Side-chain changes in a nanobody designed against a DUF4919 domain-containing protein

A glutamate flanked by two leucines stands out at the site studied here, on a DUF4919 domain-containing protein from Flavobacteriales. It lies in a loop, near a helix rich in aromatic residues. All structures and effects on binding described below come from computation, not from experiment.

Target sequence: MSENDKKLIPYFQSKDLKKSDYAEIIKISNASLKEFPLNLRVMNFLGYIYHLDGNEAMANKVSHNFYGLFSAIFSSGDGRDCKTGFHVISVSHEYVVMNMLELEIASQGLSGDCDYLSLPKDKYKLPGVYFNITKLKEKGFDF

Starting nanobody: DVQLQASGGGSVQAGGSLRLSCVASQNGFLNYIMGWYRQVPGSQRERVALISFDFAIYAGSVEGRFTISRDNAKNSIYLQMNNLKPEDSAVYYCRATRGPIYWGQGTQVTVSS

Folding the sequences together gives this model.
Amino acid sequence: MSENDKKLIPYFQSKDLKKSDYAEIIKISNASLKEFPLNLRVMNFLGYIYHLDGNEAMANKVSHNFYGLFSAIFSSGDGRDCKTGFHVISVSHEYVVMNMLELEIASQGLSGDCDYLSLPKDKYKLPGVYFNITKLKEKGFDF
Amino acid sequence: DVQLQASGGGSVQAGGSLRLSCVASQNGFLNYIMGWYRQVPGSQRERVALISFDFAIYAGSVEGRFTISRDNAKNSIYLQMNNLKPEDSAVYYCRATRGPIYWGQGTQVTVSS
Repeated sequence: MSENDKKLIPYFQSKDLKKSDYAEIIKISNASLKEFPLNLRVMNFLGYIYHLDGNEAMANKVSHNFYGLFSAIFSSGDGRDCKTGFHVISVSHEYVVMNMLELEIASQGLSGDCDYLSLPKDKYKLPGVYFNITKLKEKGFDF
Repeated sequence: DVQLQASGGGSVQAGGSLRLSCVASQNGFLNYIMGWYRQVPGSQRERVALISFDFAIYAGSVEGRFTISRDNAKNSIYLQMNNLKPEDSAVYYCRATRGPIYWGQGTQVTVSS
């Protein structure tokens, strides 16, 4: 986790974000995206902060990038089997997907070449979600 | 901020069907995780269904009977409720989230035996 990502943690968890925080959040978020351009969590948050700040042009621009990557993940499979698992380039993308769907994770493990995030049996008929990690070739990104 | 307008509730006999609709008032609808929740008096709201793009997840009690769908051109989600049971009677709320949570006004569903 980068230093910029560490600085964002209190803001991610805040229930009472202030207008006075927006400029600092935007600054840190843009620095974080320079280090990891495909950071879904930061993209989503930055888009939301631009929206709160009334900057709809930048909110839409960042959200377009987020939507593009998020939709590519969902179009890559159905998450129901290792062969049809959602394709991601980072474990952090798996957690963003589960968090955005409000899916509680019971356990995490490997199933062959796939990550498998199991769901609580008592809450869902769906037993879990499969992901396939595609590492970027030259840089070995492990986000 | 997003405003949500839910409609389509009503009274039906057990085994019947209803279709709920929820219209979002704001641009950027595509970036929200949308869903339906329901509540009976004296209980907490419970999740019925969520949808992101084409991926949907359902509560076990409704899976196979309810279908959530999304029409991005109309900024709308729907809940097709088939084979309704008396225990499905509740106030149904649509919800949007992109971090913060936004709720629509409830629409009553009543299923008589």

Residues are numbered sequentially along each chain, without an antibody numbering scheme. In the starting model, the binder's Ile33 (CDR1) and Ser52, Phe53 and Phe55 (CDR2) cover a hydrophobic patch that includes the target's Phe70 and Phe74. The glutamate, target Glu102, meets binder Tyr37, Arg47, Leu50 and Arg95. Each variant is made from, and compared with, the best design up to that point, called the parent sequence.

Variant 1. With arginine in place of Ile57 in CDR2, the binder is predicted to bind less tightly. Isoleucine lies against the target's Leu103, Tyr124 and Leu126, whereas the variant cannot be placed on the target with confidence. A long, charged side chain probably suits this nonpolar surface poorly, and Ile57 stays.

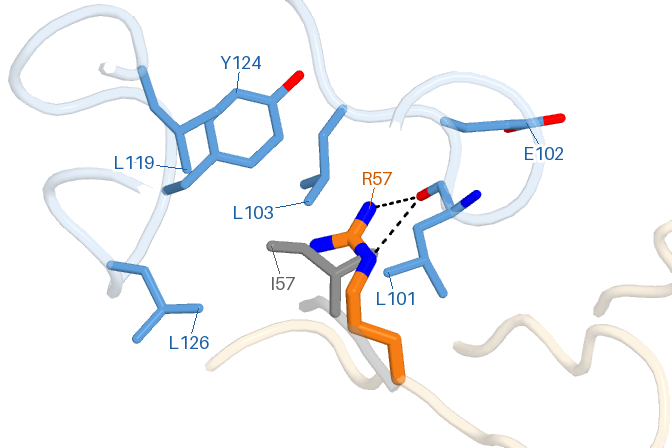
Arginine in place of Ile57 near target Leu103, Tyr124 and Leu126, with the old side chain gray, the new one orange and target residues blue. Only one of the repeated predictions is pictured each time, with dashes for its possible hydrogen bonds; a bond that most other predictions lack is treated as absent in the text.

Variant 2. If asparagine in place of Arg95 in CDR3 is tested, it is expected to come out behind the parent sequence. Arginine forms a salt bridge with the target's Glu102, which a short, neutral amide cannot reproduce. That loss may matter in this parent, although the variant's binding mode is too uncertain to show it. Arg95 is kept.

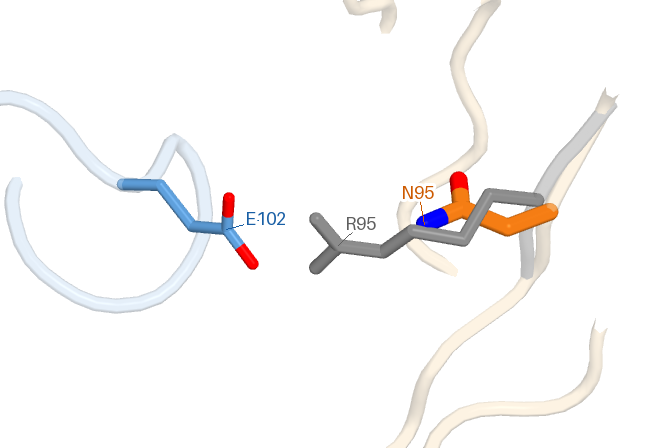
Asparagine in place of Arg95 near target Glu102, with the variant laid onto the earlier design's pose.

Variant 3. Asparagine in place of Phe55 in CDR2 greatly reduces predicted binding. The phenyl ring contacts the target's Phe74, Phe86 and Leu101, bringing together a helix and a strand of the site. No reliable arrangement emerges with asparagine, which is presumably too small and polar to cover these hydrophobic groups. The change is discarded.

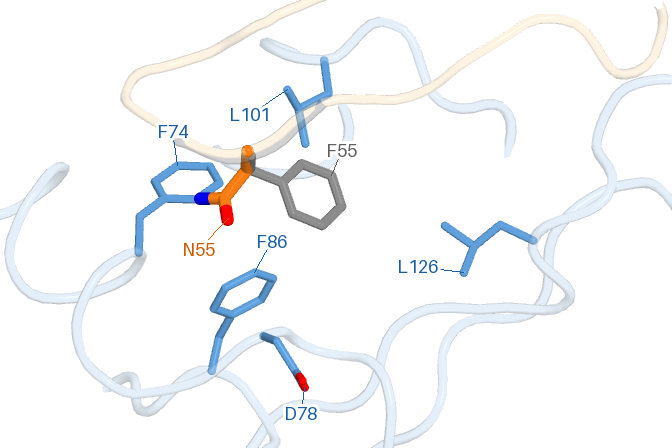
Asparagine in place of Phe55, overlaid on the earlier design's pose, with target Phe74, Phe86 and Leu101.

Variant 4. With histidine in place of Arg95, binding drops in the model. Histidine is shorter than arginine and mostly uncharged at neutral pH, so it is an unlikely salt-bridge partner for target Glu102. The complex is again poorly defined, leaving this explanation tentative, and the parent sequence stands.

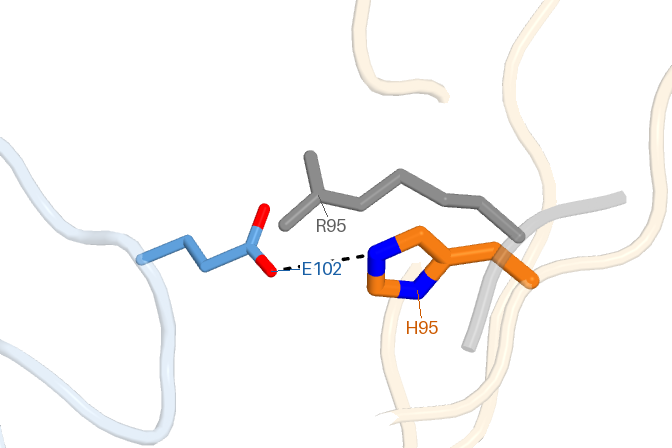
Histidine in place of Arg95, shown with target Glu102.

Variant 5. Against the parent sequence, the variant with threonine in place of Ser52 in CDR2 roughly ties on predicted affinity. Serine touches the target's Phe74, and threonine, larger by a methyl group, also reaches Phe70. Meanwhile, binder Phe53 loses contact with target Phe74, and binder Ile57 with target Tyr124. Gains and losses may cancel, and the change is not adopted.

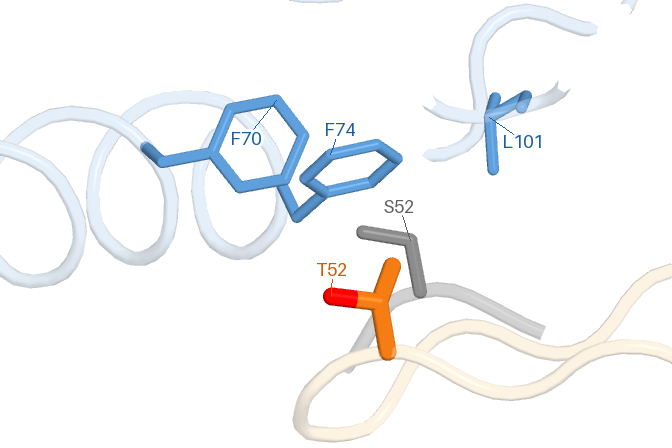
Threonine in place of Ser52, beside target Phe70 and Phe74.

Variant 6. With tyrosine in place of Ser52, the binder is predicted to bind more tightly. The ring extends the contact from target Phe74 to Phe70 and Ser71, while the binder's Phe53 gives up its own contact with Phe70. Framework Glu63 also gains a hydrogen bond to the backbone of target Lys125. A broad aromatic side chain plausibly covers this helix face better than serine or threonine can. This variant becomes the parent sequence.

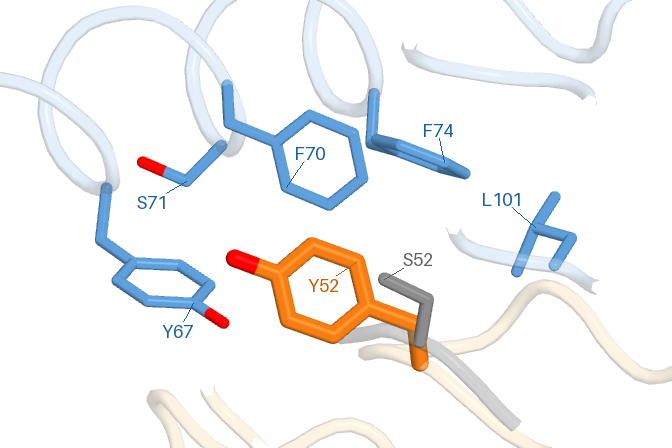
Tyrosine in place of Ser52, with target Phe70, Ser71 and Phe74.

Variant 7. If valine in place of Ile57 is tested, it should come out ahead of the parent sequence, according to the model. Isoleucine here touches the target's Leu103 and Tyr124, and valine retains only Leu103. Binder Arg47 also loses a hydrogen bond to the backbone of target Leu101. These losses do not explain the gain, though a compact nonpolar group may simply fit more easily. Val57 is carried forward.

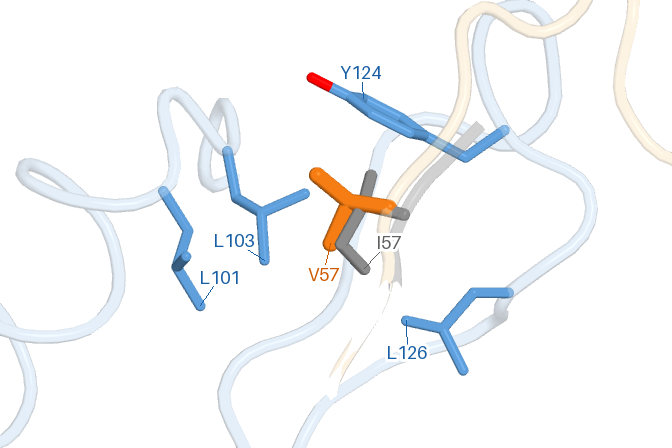
Valine in place of Ile57, near target Leu103, Tyr124 and Leu126.

Variant 8. Histidine in place of Arg95, now in the parent carrying Tyr52 and Val57, leaves predicted binding about as it was. The salt bridge to target Glu102 disappears, and histidine makes no persistent contact with the target. Since the same change is unfavorable in variant 4, the improved CDR2 may make the interface less reliant on this charge pair. Arg95 remains.

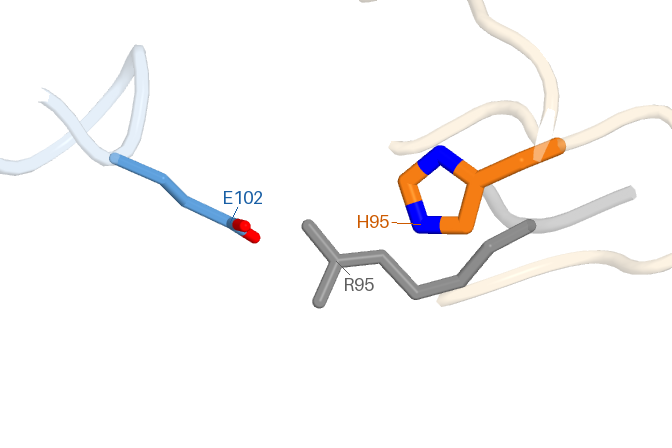
Histidine in place of Arg95 in the later parent sequence, with target Glu102.

Variant 9. With isoleucine in place of Phe55 and phenylalanine in place of Arg98 in CDR3, modelled binding falls sharply. In the parent, Phe55 rests on the target's Phe74, Phe86 and Leu101, and Arg98 lies against its Tyr67. The variant has no dependable placement. Loss of the ring at position 55 would agree with variant 3, but the two effects cannot be separated. Neither change is kept.

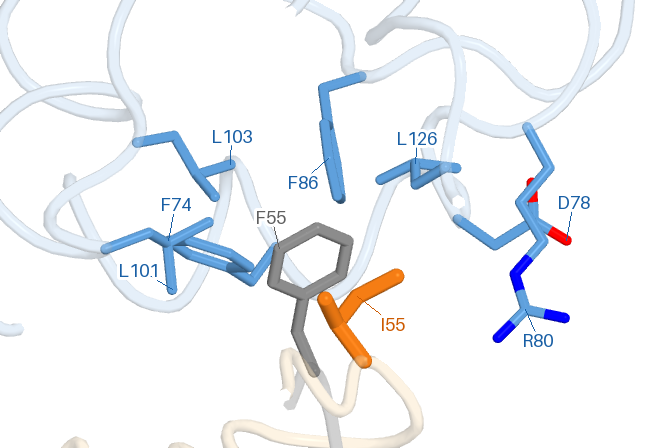
Isoleucine in place of Phe55, among target Phe74, Phe86 and Leu101.

Variant 10. Against the parent sequence, the variant with glutamine in place of Tyr52 loses heavily on predicted affinity. Glutamine holds on to target Phe74 but not to Phe70 or Ser71, and a new contact between binder Asn31 and target Tyr67 does not compensate. A flexible polar side chain seems a poor substitute for a flat ring on this helix. Tyr52 is retained.

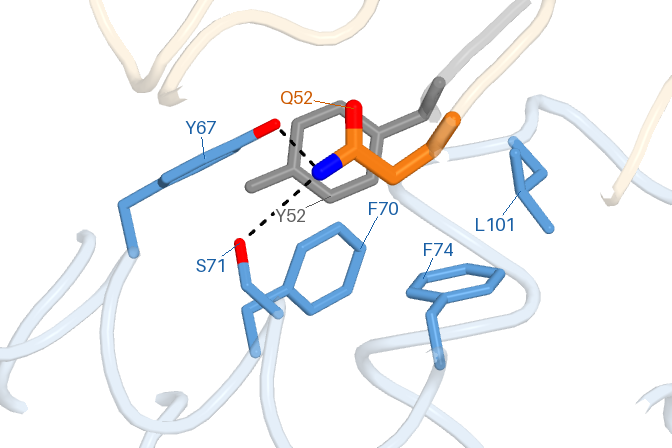
Glutamine in place of Tyr52, with target Phe70, Ser71 and Phe74.

Variant 11. With isoleucine in place of Asn31 in CDR1 and methionine in place of Tyr52, the binder is expected to bind much less tightly. Isoleucine settles against target Tyr67, which asparagine only grazes. Methionine keeps the target's Phe70 and Phe74 but loses Ser71, and the binder shifts on the target. Hydrophobicity alone may not suffice at position 52, although the change at 31 could also be responsible. Both are dropped.

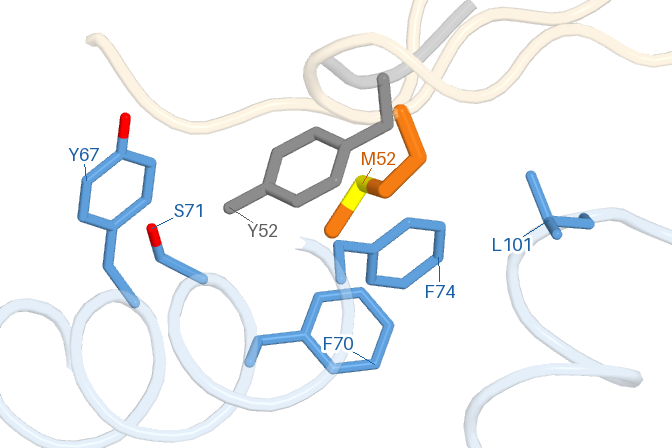
Methionine in place of Tyr52, near target Tyr67, Phe70, Ser71 and Phe74.

Variant 12. If alanine in place of Met34 in CDR1 and arginine in place of Phe53 are tested together, the variant is predicted to come out ahead. Position 34 has no lasting target contact with either side chain. Phe53 touches the target's Ser71 and Phe74, whereas arginine touches only Phe74. The contacts do not account for the improvement, and neither change can be credited alone. Both enter the parent sequence.

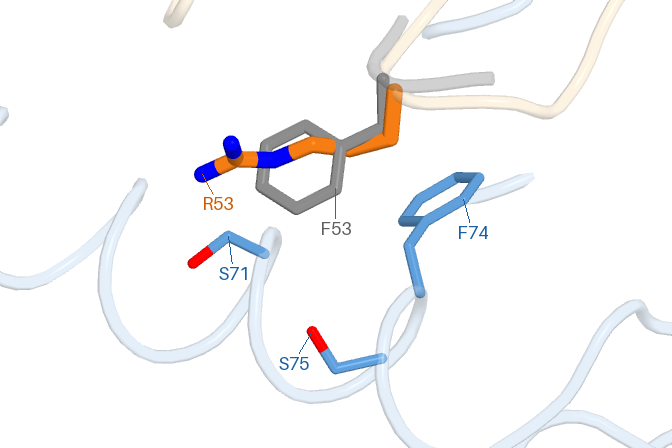
Arginine in place of Phe53, beside target Ser71 and Phe74.

Variant 13. Valine in place of Ile33, combined with isoleucine in place of Val57, reduces predicted binding. Val33 keeps the target's Met100 but no longer reaches Phe70, while Ile57 adds target Tyr124 and Leu126 to Leu103. Binder Asn31, Arg47 and Arg53 also gain contacts, with target Tyr67, Tyr124 and Ser71 respectively. The lost Phe70 contact may contribute, but so may the reversal of variant 7. The parent sequence is unchanged.

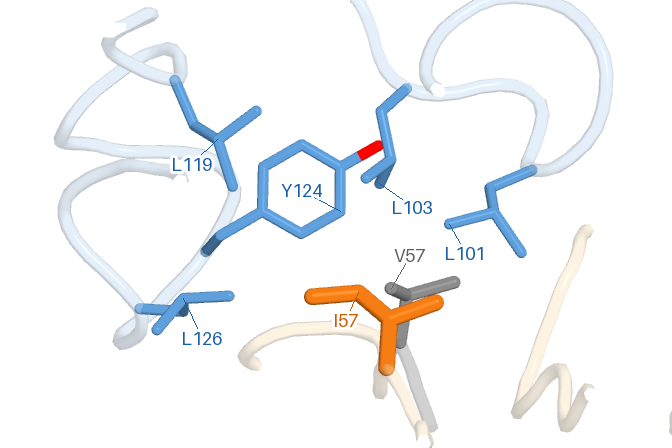
Isoleucine in place of Val57, with target Leu103, Tyr124 and Leu126.

Variant 14. With isoleucine in place of Phe29 in CDR1 and threonine in place of Ile101 in CDR3, modelled binding rises. Neither binder position contacts the target consistently, before or after. However, the backbone of binder Gly99 gains a hydrogen bond to target Tyr67, which suggests an indirect effect on how CDR3 sits. The separate contributions are unknown, and both changes are carried forward.

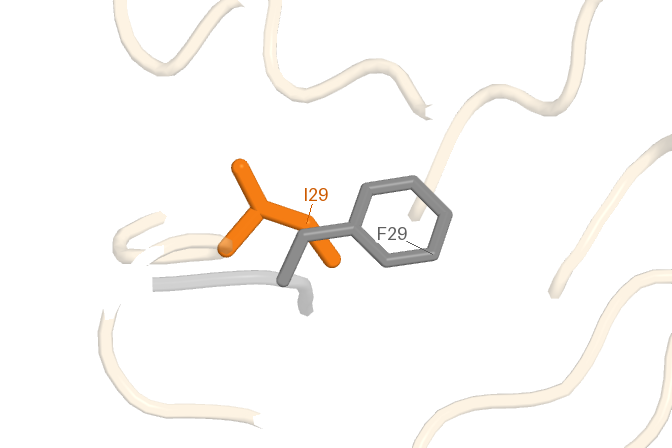
Isoleucine in place of Phe29, with no target residue near enough to be drawn.

Variant 15. Against the parent sequence, the variant with lysine in place of Arg95 is about level on predicted affinity. Lysine preserves the salt bridge to target Glu102, as might be expected of another long, positively charged side chain. Binder Arg47 gains a contact with target Tyr124 to no evident benefit, and Arg95 stays.

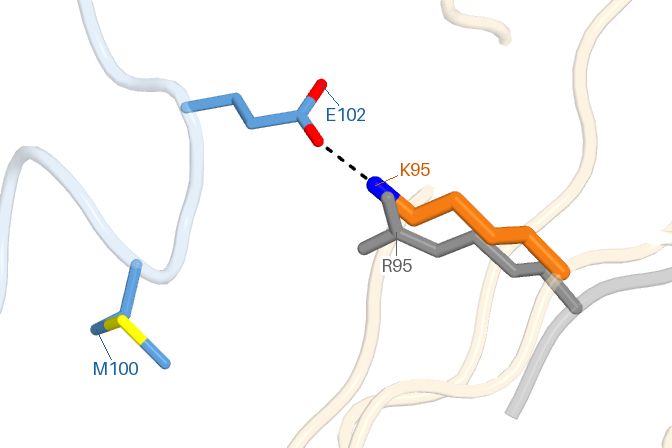
Lysine in place of Arg95, with target Met100 and Glu102.

Variant 16. With serine in place of Arg53, the binder is predicted to bind about as tightly as the parent sequence. Both side chains touch target Phe74, so arginine's length and charge appear to add little here. The change is not adopted.

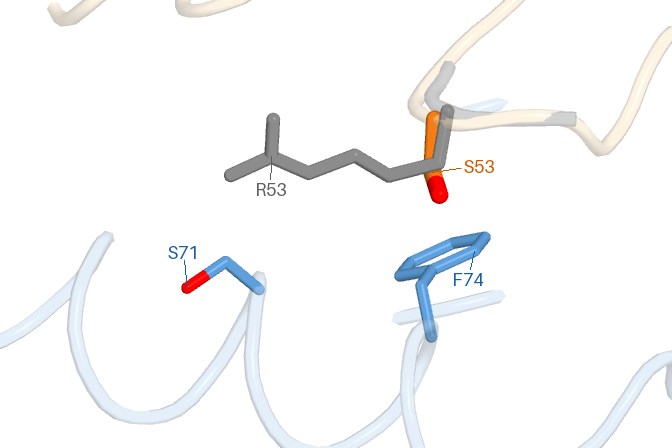
Serine in place of Arg53, near target Ser71 and Phe74.

The best design overall is variant 14, which carries Ile29, Ala34, Tyr52, Arg53, Val57 and Thr101. It is predicted to bind far better than the starting nanobody, and its interface is modelled with confidence.

Final sequence: DVQLQASGGGSVQAGGSLRLSCVASQNGILNYIAGWYRQVPGSQRERVALIYRDFAVYAGSVEGRFTISRDNAKNSIYLQMNNLKPEDSAVYYCRATRGPTYWGQGTQVTVSS

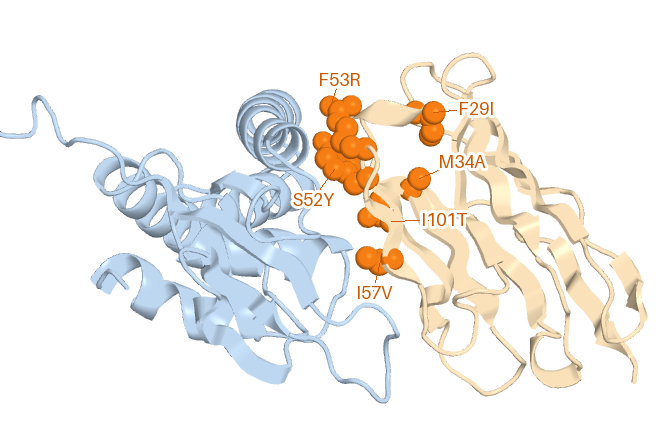
The whole final complex, with the target pale blue, the binder pale orange and side chains that differ from the start as orange spheres.

For this target, the predictions chiefly favor aromatic side chains over the hydrophobic patch: binder Tyr52 across target Phe70, Ser71 and Phe74, and binder Phe55 against target Phe74, Arg80, Phe86 and Leu101. Binder Ile33 and Leu50 extend this nonpolar cover to target Met100 and Leu101, though neither is varied alone. Position 57 does best with a compact nonpolar valine against target Leu103, while position 53 accepts arginine or serine.

Around that core, target Glu102 pairs with binder Tyr37 and with arginine or lysine at position 95, a charge that seems to matter less once CDR2 is improved. Binder Gly60 and Glu63 hydrogen-bond to the target's backbone at Lys123 and Lys125, and binder Arg98 and Gly99 engage target Tyr67. The predictions weigh against giving up the ring at position 52 or 55, against arginine at position 57, and against assuming that more contacts mean tighter binding.